The target is a DUF4873 domain-containing protein from Actinomycetes.

Target sequence: MTHGAPDEDGYDGPAQLLPDGDAAGVDVDVTLRGHFDPISGRYSWYGRVAASPQVAALVANGGRTVTLRTPHAEVATALTDVDPWGRPRVEGFGPTPFPVLDTVADD

Starting minibinder sequence: SIINIMKKITKELIFLTKKAIKELHAEVRYYRDKGDIERMEKAAAGSEDLDDVLHILKNILHDLNA

Computed backbone of the complex, before any changes:
């Protein structure tokens, strides 16, 4: 990989959803993308949680406010806008649950 | 004020984008039930593009509220 290749800010892989008051997390797969906001100078992110019976139970129980834990970070978010495949949307403003690349010249 | 007008317009665009996403999701179900995989996948791709747009609009509103 060269520095001049298109950079993708995001994360596609395993994660955990941690509802409030629950010591045990739910193992999930997520597909997340980052977005640089030039007005605020901060990153934001959004994505989808893969469908599973455990994810559906979280949505149904009203536990829509969760902590999303990836190998890189933990962030607070909510499970919203379920698509036809049972995948809820997650999003946040500010801290991303994945590393973001600096576009520093690095050959 | 100009800021309040921009907030109102942005909220309307968010509403319309969510409506378009819902309509595309209904198309996904319709074509899935018909077995028309090509049209189903096209509608799904369209809804994914609008998810990106929705996120951009929510960022704009977030900034206007700061």
């Amino acid at each position: 990989m060269t520095h001049g290749a298109p950079d993708e800010d995001g994360y596609d892989g395993p994660a955990q959803l941690l509802p409030d008051g629950d010591a045990a997390g739910v193992d999930v797969d997520v597909t997340l993308r980052g977005h640089f906001d030039p007005i605020s100078g901060r990153y934001s992110w959004y994505g989808r949680v893969a469908a599973s019976p455990q994810v559906a139970a979280l949505v149904a129980n009203g536990g829509r406010t969760v902590t999303l834990r990836t190998p890189h970070a933990e962030v607070a978010t909510a499970l919203t806008d379920v698509d036809p495949w049972g995948r809820p949307r997650v999003e946040g403003f500010g801290p991303t649950p994945f590393p973001v690349l600096d576009t520093v010249a690095d050959d | 004020s100009i800021i309040n007008i921009m907030k109102k317009i942005t909220k309307e665009l968010i509403f319309l984008t969510k409506k378009a996403i819902k309509e595309l999701h209904a198309e996904v179900r319709y074509y899935r039930d018909k077995g028309d995989i090509e049209r189903m996948e096209k509608a799904a791709a369209g809804s994914e593009d609008l998810d990106d747009v929705l996120h951009i609009l929510k960022n704009i509103l977030h900034d206007l509220n700061a």

Nothing here has been measured: all structures and effects on binding are computed predictions.

## Step 1: A20→R + D52→E

With A20→R + D52→E, predicted binding is greatly improved over the start. Binder position 20, in helix 1, makes no lasting target contact with either side chain. In helix 2, D52 hydrogen-bonds to target Y46, whereas the longer E52 lies against that tyrosine. Nearby, binder D51 gains a backbone hydrogen bond with target R89, and binder H55 gains a hydrogen bond to target E91 and contact with target F93. Glutamate probably lets the helix settle better on the target's strands, though neither substitution is tested alone. Both are carried forward.

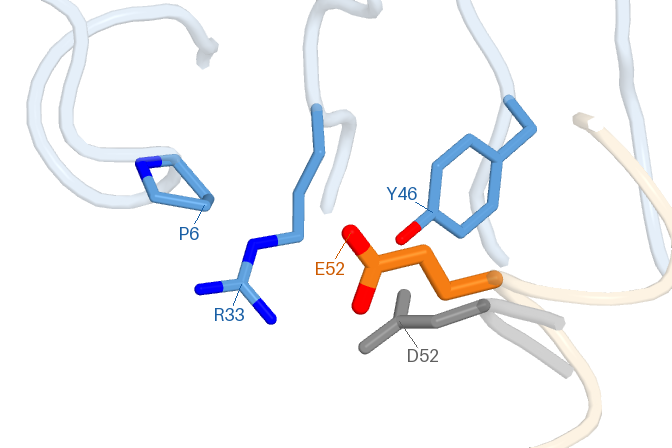
D52→E with target P6, R33 and Y46; in close-ups the old side chain is gray, the new one orange and target residues blue. Here and below, any dashes link polar atoms that lie close in one sampled model; the text goes by what most predictions agree on, which may be fewer bonds.

## Step 2: H55→D

H55→D sharply reduces predicted binding relative to the best design so far. This helix 2 histidine nestles among target H35, W45, Y46 and F93, and hydrogen-bonds to target S44, E91 and the W45 backbone. With aspartate the binder sits differently, and D55 touches target R33 and Y46, hydrogen-bonding to the latter. A small acid apparently cannot replace a ring that both fits among aromatics and donates hydrogen bonds. H55 stays.

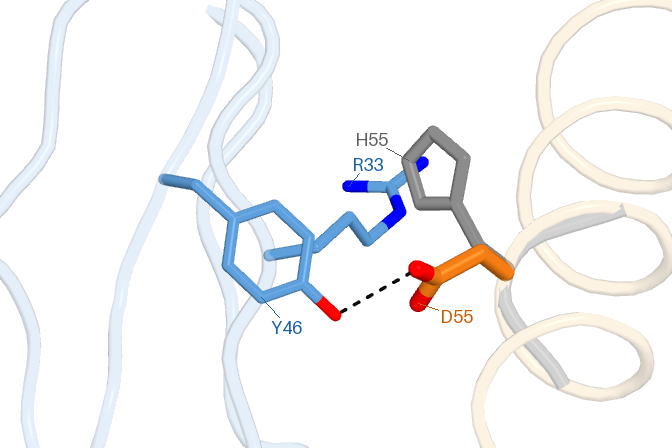
H55→D with target R33 and Y46, the old binder laid onto the new pose.

## Step 3: D63→N + A66→Q

Predicted binding is improved by D63→N + A66→Q. Late in helix 2, binder D63 puts a negative charge beside target D37. Asparagine, similar in size but neutral, replaces that repulsion with a hydrogen bond. Binder N59 loses its contact with target D37 and its hydrogen bond to target S44. The binder's terminal residue 66 has no stable partner before or after, so N63 is the likelier source of the gain. Both substitutions join the best design so far.

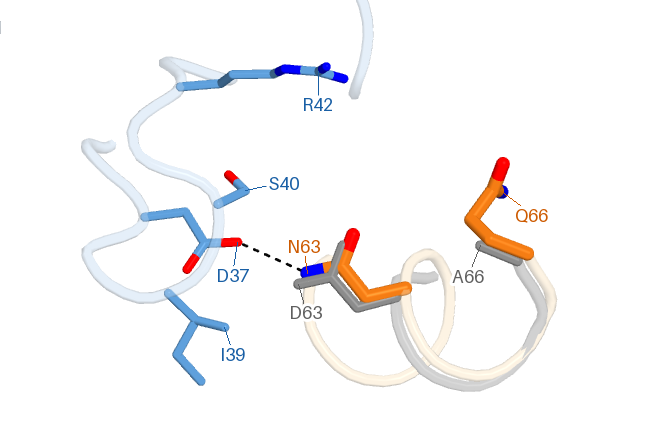
D63→N + A66→Q with target D37, I39, S40 and R42.

## Step 4: A44→R + H62→D

A44→R + H62→D leaves predicted binding greatly reduced. At opposite ends of helix 2, binder A44 rests against target W85 and binder H62 against target F93. The variant cannot be placed reliably, so its contacts are unknown. Arginine may be too large for the first site, or aspartate a poor partner for the aromatic ring at the second. Neither is kept.

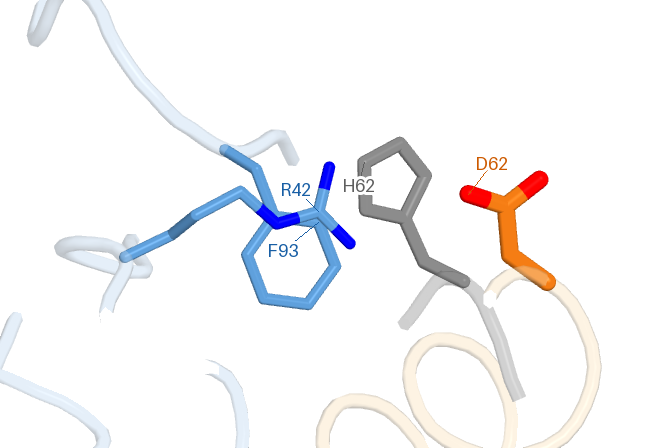
H62→D with target R42 and F93.

## Step 5: D51→L + I56→L

Predicted binding falls steeply with D51→L + I56→L, both in helix 2. Binder D51 forms salt bridges with target R48 and R89; leucine touches target D81 and R89 but cannot pair with a charge. Binder I56 leans on target H35, while L56 only grazes target D37. The binder shifts, and its E48 switches from target R87 to R48, close to the like charge of target D83. Losing the D51 salt bridges is a plausible main cause, and the pair is dropped.

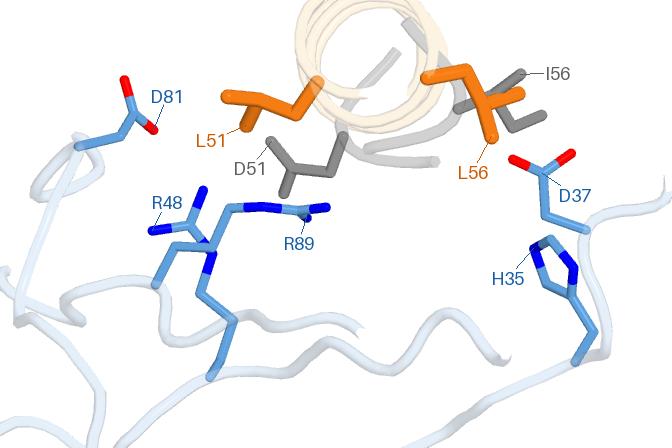
D51→L + I56→L with target H35, D37, R48, D81 and R89.

## Step 6: E52→R

On its own, E52→R greatly reduces predicted binding. Glutamate lies against target Y46, which arginine scarcely reaches. The salt bridge from binder E48 to target R87 also disappears, and binder H55 and I56 lose touch with target H35. The longer, positive side chain seems to unsettle a whole stretch of helix 2, so E52 remains.

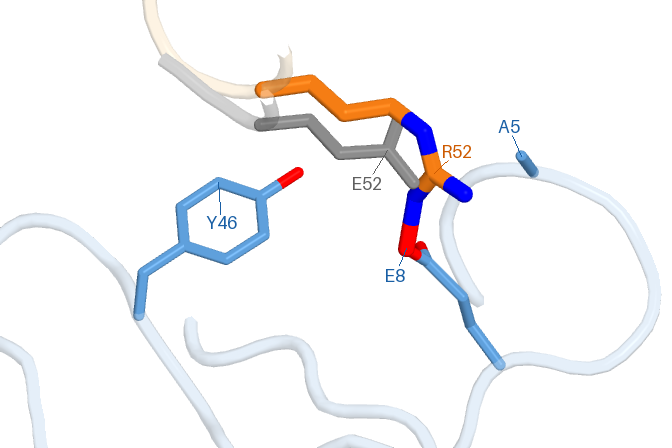
E52→R with target A5, E8 and Y46.

## Step 7: N63→T

After N63→T, predicted binding is reduced. Threonine still hydrogen-bonds to target D37 and adds contact with target I39, so the contacts do not explain the loss. Its branched side chain may sit less comfortably in the helix. The best design so far keeps N63.

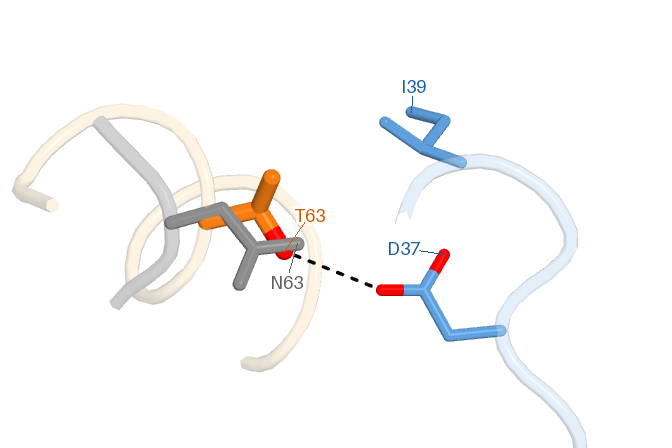
N63→T with target D37 and I39.

## Step 8: E52→I + N63→E

E52→I + N63→E brings a large reduction in predicted binding. Isoleucine maintains contact with target Y46. Binder E63 touches target S40 and forms a salt bridge with target R42, but trades the hydrogen bond to target D37 for a like charge beside it. Elsewhere, binder H55 loses its hydrogen bond to target E91, and binder L54 and I56 part from target R89 and H35, respectively. Renewed repulsion at position 63 may contribute, as may I52. Both are set aside.

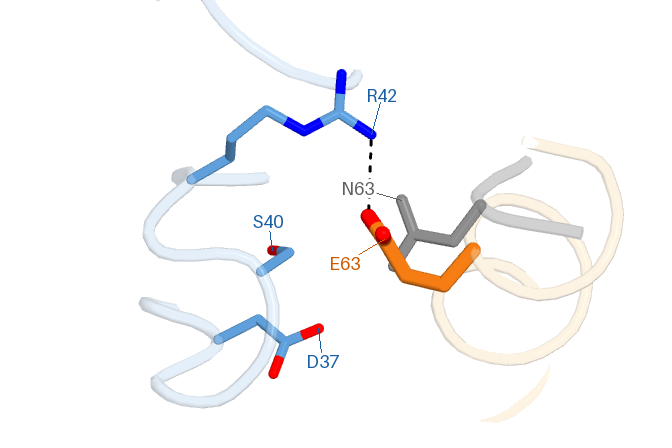
N63→E with target D37, S40 and R42.

## Step 9: R29→K + A44→Y

Predicted binding is reduced with R29→K + A44→Y. In helix 1, lysine touches target P84 as arginine does. In helix 2, tyrosine keeps alanine's contact with target W85 and adds a hydrogen bond to target R87. These contacts offer no clear reason for the decline, although tyrosine's bulk could be awkward here. R29 and A44 are retained.

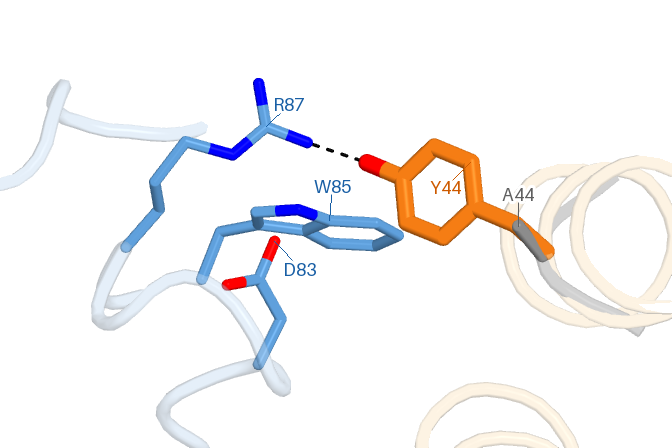
A44→Y with target D83, W85 and R87.

## Step 10: R32→M + A44→E

Together, R32→M + A44→E strongly reduce predicted binding. No dependable arrangement of the complex emerges. In the best design so far, R32 in helix 1 hydrogen-bonds to the backbone of target P84, which methionine's side chain could not do in the same way. Glutamate would also bring charge and bulk to where binder A44 meets target W85. Either could be responsible, and neither is adopted.

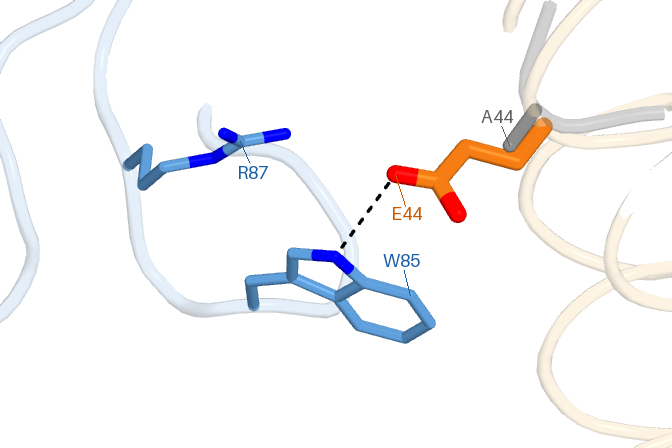
A44→E with target W85 and R87.

## Step 11: H55→N + K58→R

With H55→N + K58→R, predicted binding is greatly reduced. The variant's placement is too uncertain to assign contacts. Asparagine can hydrogen-bond but lacks the ring that binder H55 sets among the target's aromatics. One turn along helix 2, K58 touches target F93 and forms a salt bridge with target E91, near the positive target R89. Arginine preserves lysine's charge, making N55 the stronger suspect. The pair is discarded.

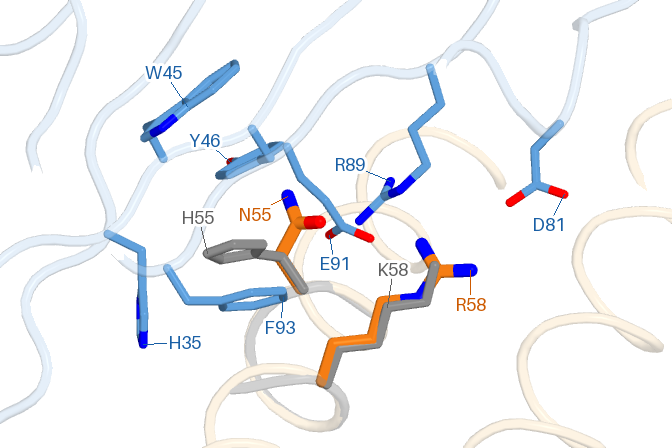
H55→N + K58→R laid onto the earlier design's pose, with target H35, W45, Y46, D81, R89, E91 and F93.

## Step 12: I56→R + K58→M

I56→R + K58→M leaves predicted binding essentially unchanged. Binder R56 keeps the contact with target H35 and adds a hydrogen bond to it. Binder M58 still lies against target E91 and F93, shedding both the salt bridge to E91 and the repulsion from target R89. Binder E48 loses its salt bridge to target R87, and binder H55 and N59 lose contact with target H35. Gains and losses may cancel, and the best design so far stays as it is.

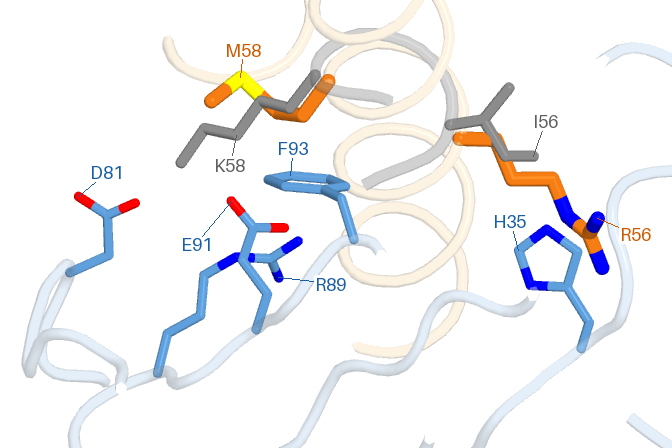
I56→R + K58→M with target H35, D81, R89, E91 and F93.

## Step 13: R32→A

Predicted binding drops markedly with R32→A alone. Alanine has no lasting target contact, so the hydrogen bond to the backbone of target P84 is gone. On helix 2, binder I56 leaves target H35 while binder H55 gains contact with target S44. The result suggests that arginine's long reach tethers helix 1 to the target loop, and R32 is kept.

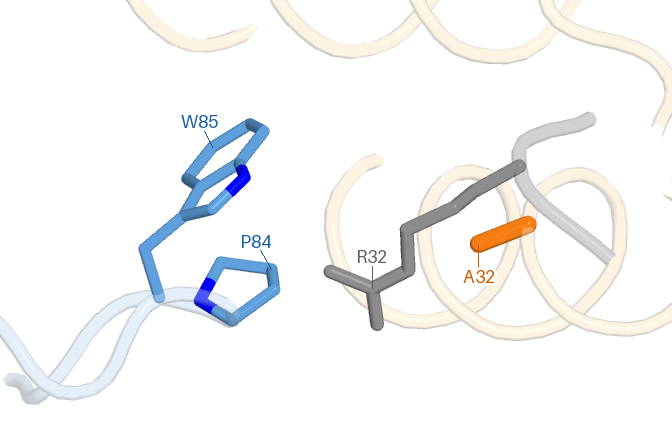
R32→A with target P84 and W85.

## Step 14: H25→Y + V28→W

H25→Y + V28→W, both in helix 1, greatly reduce predicted binding. Tyrosine retains contact with target D83 and P84 and adds a hydrogen bond to target R48. Tryptophan, like valine, touches target P84 and W85. However, binder R32 loses its bond to the target backbone, and binder H55 loses target E91 and F93 while gaining contact with target S44. The larger rings may prop the binder out of position. Neither is carried forward.

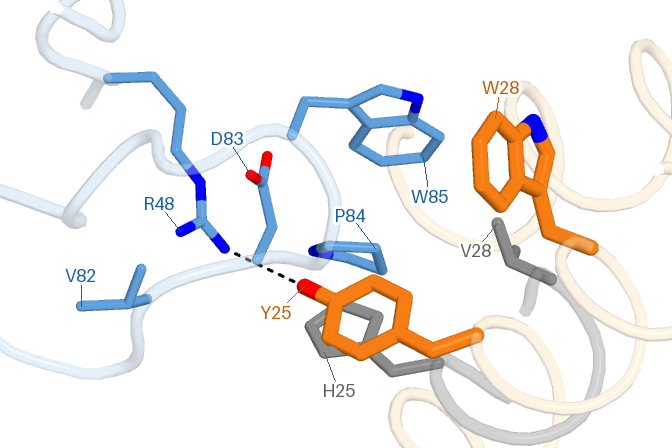
H25→Y + V28→W with target R48, V82, D83, P84 and W85.

## Step 15: H25→W + H62→N

Predicted binding is much reduced by H25→W + H62→N. Tryptophan extends histidine's footprint from target D83 and P84 to D81 and V82, and binder N62 still touches target F93. Binder H55 gains contact with target S44, but binder R32, E48 and I56 lose their links to target P84, R87 and H35, respectively. As in step 14, a larger ring at position 25 accompanies loss of the R32 bond, suggesting crowding, though N62 may share the blame. Both histidines stay.

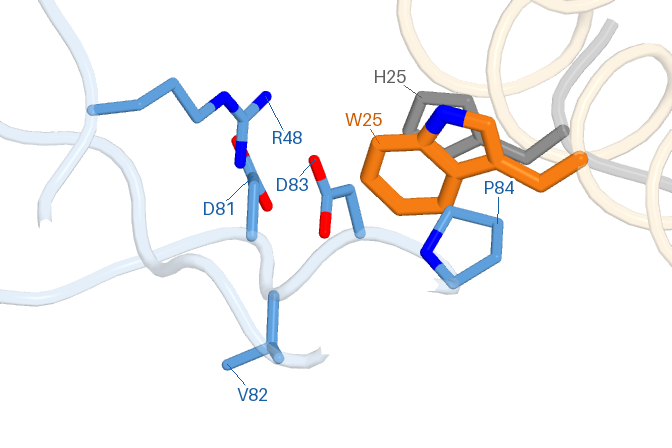
H25→W with target R48, D81, V82, D83 and P84.

## Step 16: E48→P + I56→N

E48→P + I56→N severely reduces predicted binding. The variant has no trustworthy modelled position on the target. Proline removes the charge that binder E48 pairs with target R87 and probably distorts helix 2, since it cannot donate a backbone hydrogen bond. Asparagine also replaces the hydrophobic surface that binder I56 offers target H35. The pair is not kept.

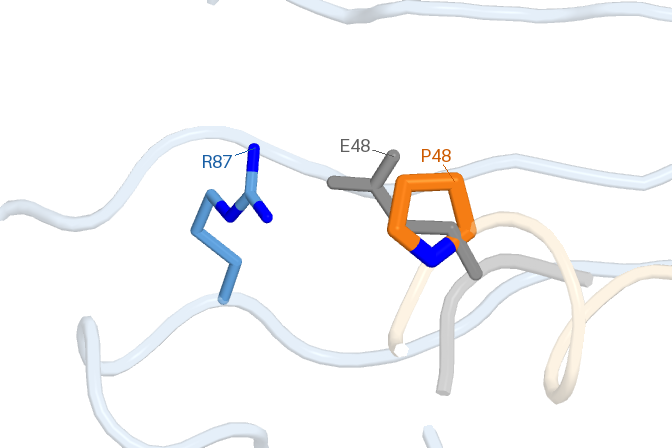
E48→P with target R87.

## Step 17: H55→F

With H55→F, predicted binding is far lower. Phenylalanine fits against target H35, S44, W45 and Y46, but loses target F93 and histidine's hydrogen bonds to target S44 and E91. Binder E52, L54 and I56 also lose their contacts, and new hydrogen bonds from binder N59 to target S44 and binder Q66 to target R42 do not compensate. A ring alone appears insufficient at this partly polar site, so H55 remains.

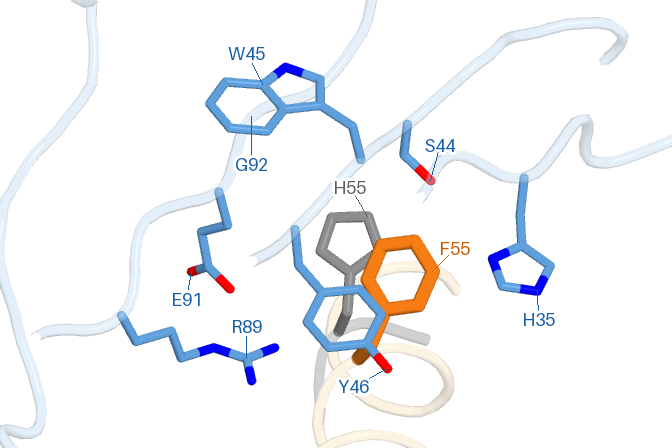
H55→F with target H35, S44, W45, Y46, R89, E91 and G92.

## Step 18: L54→E

L54→E improves predicted binding. In helix 2, leucine simply rests against target R89; glutamate keeps that contact and adds a salt bridge. Binder K18 gains another with target D81, while binder K58 loses close packing with target E91 but keeps their charge pairing. The new attractions seem to outweigh placing E54 near the acidic target D81 and E91. The substitution is kept.

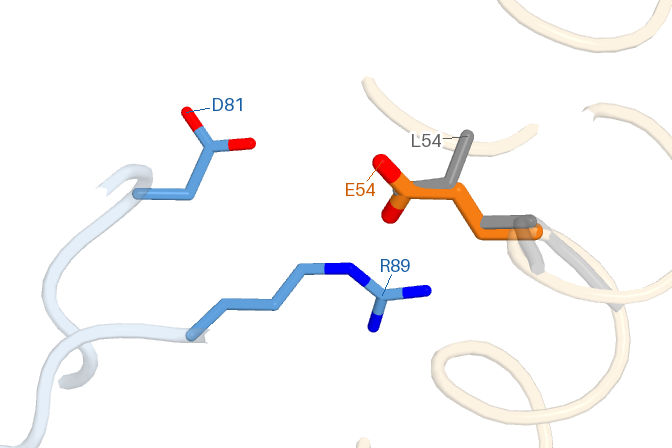
L54→E with target D81 and R89.

## The best design and what the predictions favor

The best design overall carries A20→R + D52→E + L54→E + D63→N + A66→Q. Its predicted binding is greatly improved over the start, and its interface is modelled with confidence.

Final sequence: SIINIMKKITKELIFLTKKRIKELHAEVRYYRDKGDIERMEKAAAGSEDLDEVEHILKNILHNLNQ

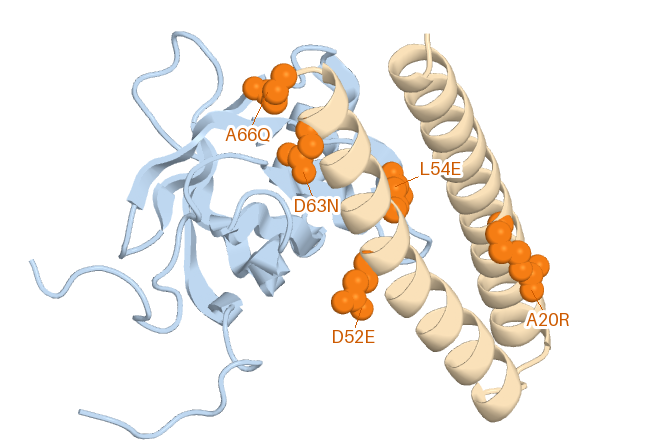
The whole final complex, target pale blue and binder pale orange, with side chains that differ from the start as orange spheres.

The predictions favor a binder whose helix 2 lies across the target's strands with histidine at position 55, offering both a ring for the aromatic patch and hydrogen bonds to target S44 and E91. They favor acids at binder positions 51 and 54, facing the target's R48 and R89 patch, glutamate at 52 against target Y46, and neutral asparagine at 63 beside target D37. Binder positions 56 and 58 appear more tolerant, at least when changed together.

At the target's P84 and W85 loop, the predictions favor binder R32 for its bond to the backbone. Modest side chains at binder positions 25, 28 and 44 also seem preferred, though that evidence comes only from paired substitutions.

The predictions argue against replacing binder H55 or R32 and against reversing the charge at 52. Less directly, they disfavor an acid at 63, proline within helix 2 and bulky rings against the target loop. An added contact is seldom expected to help when it displaces the hydrogen bonds and salt bridges already there.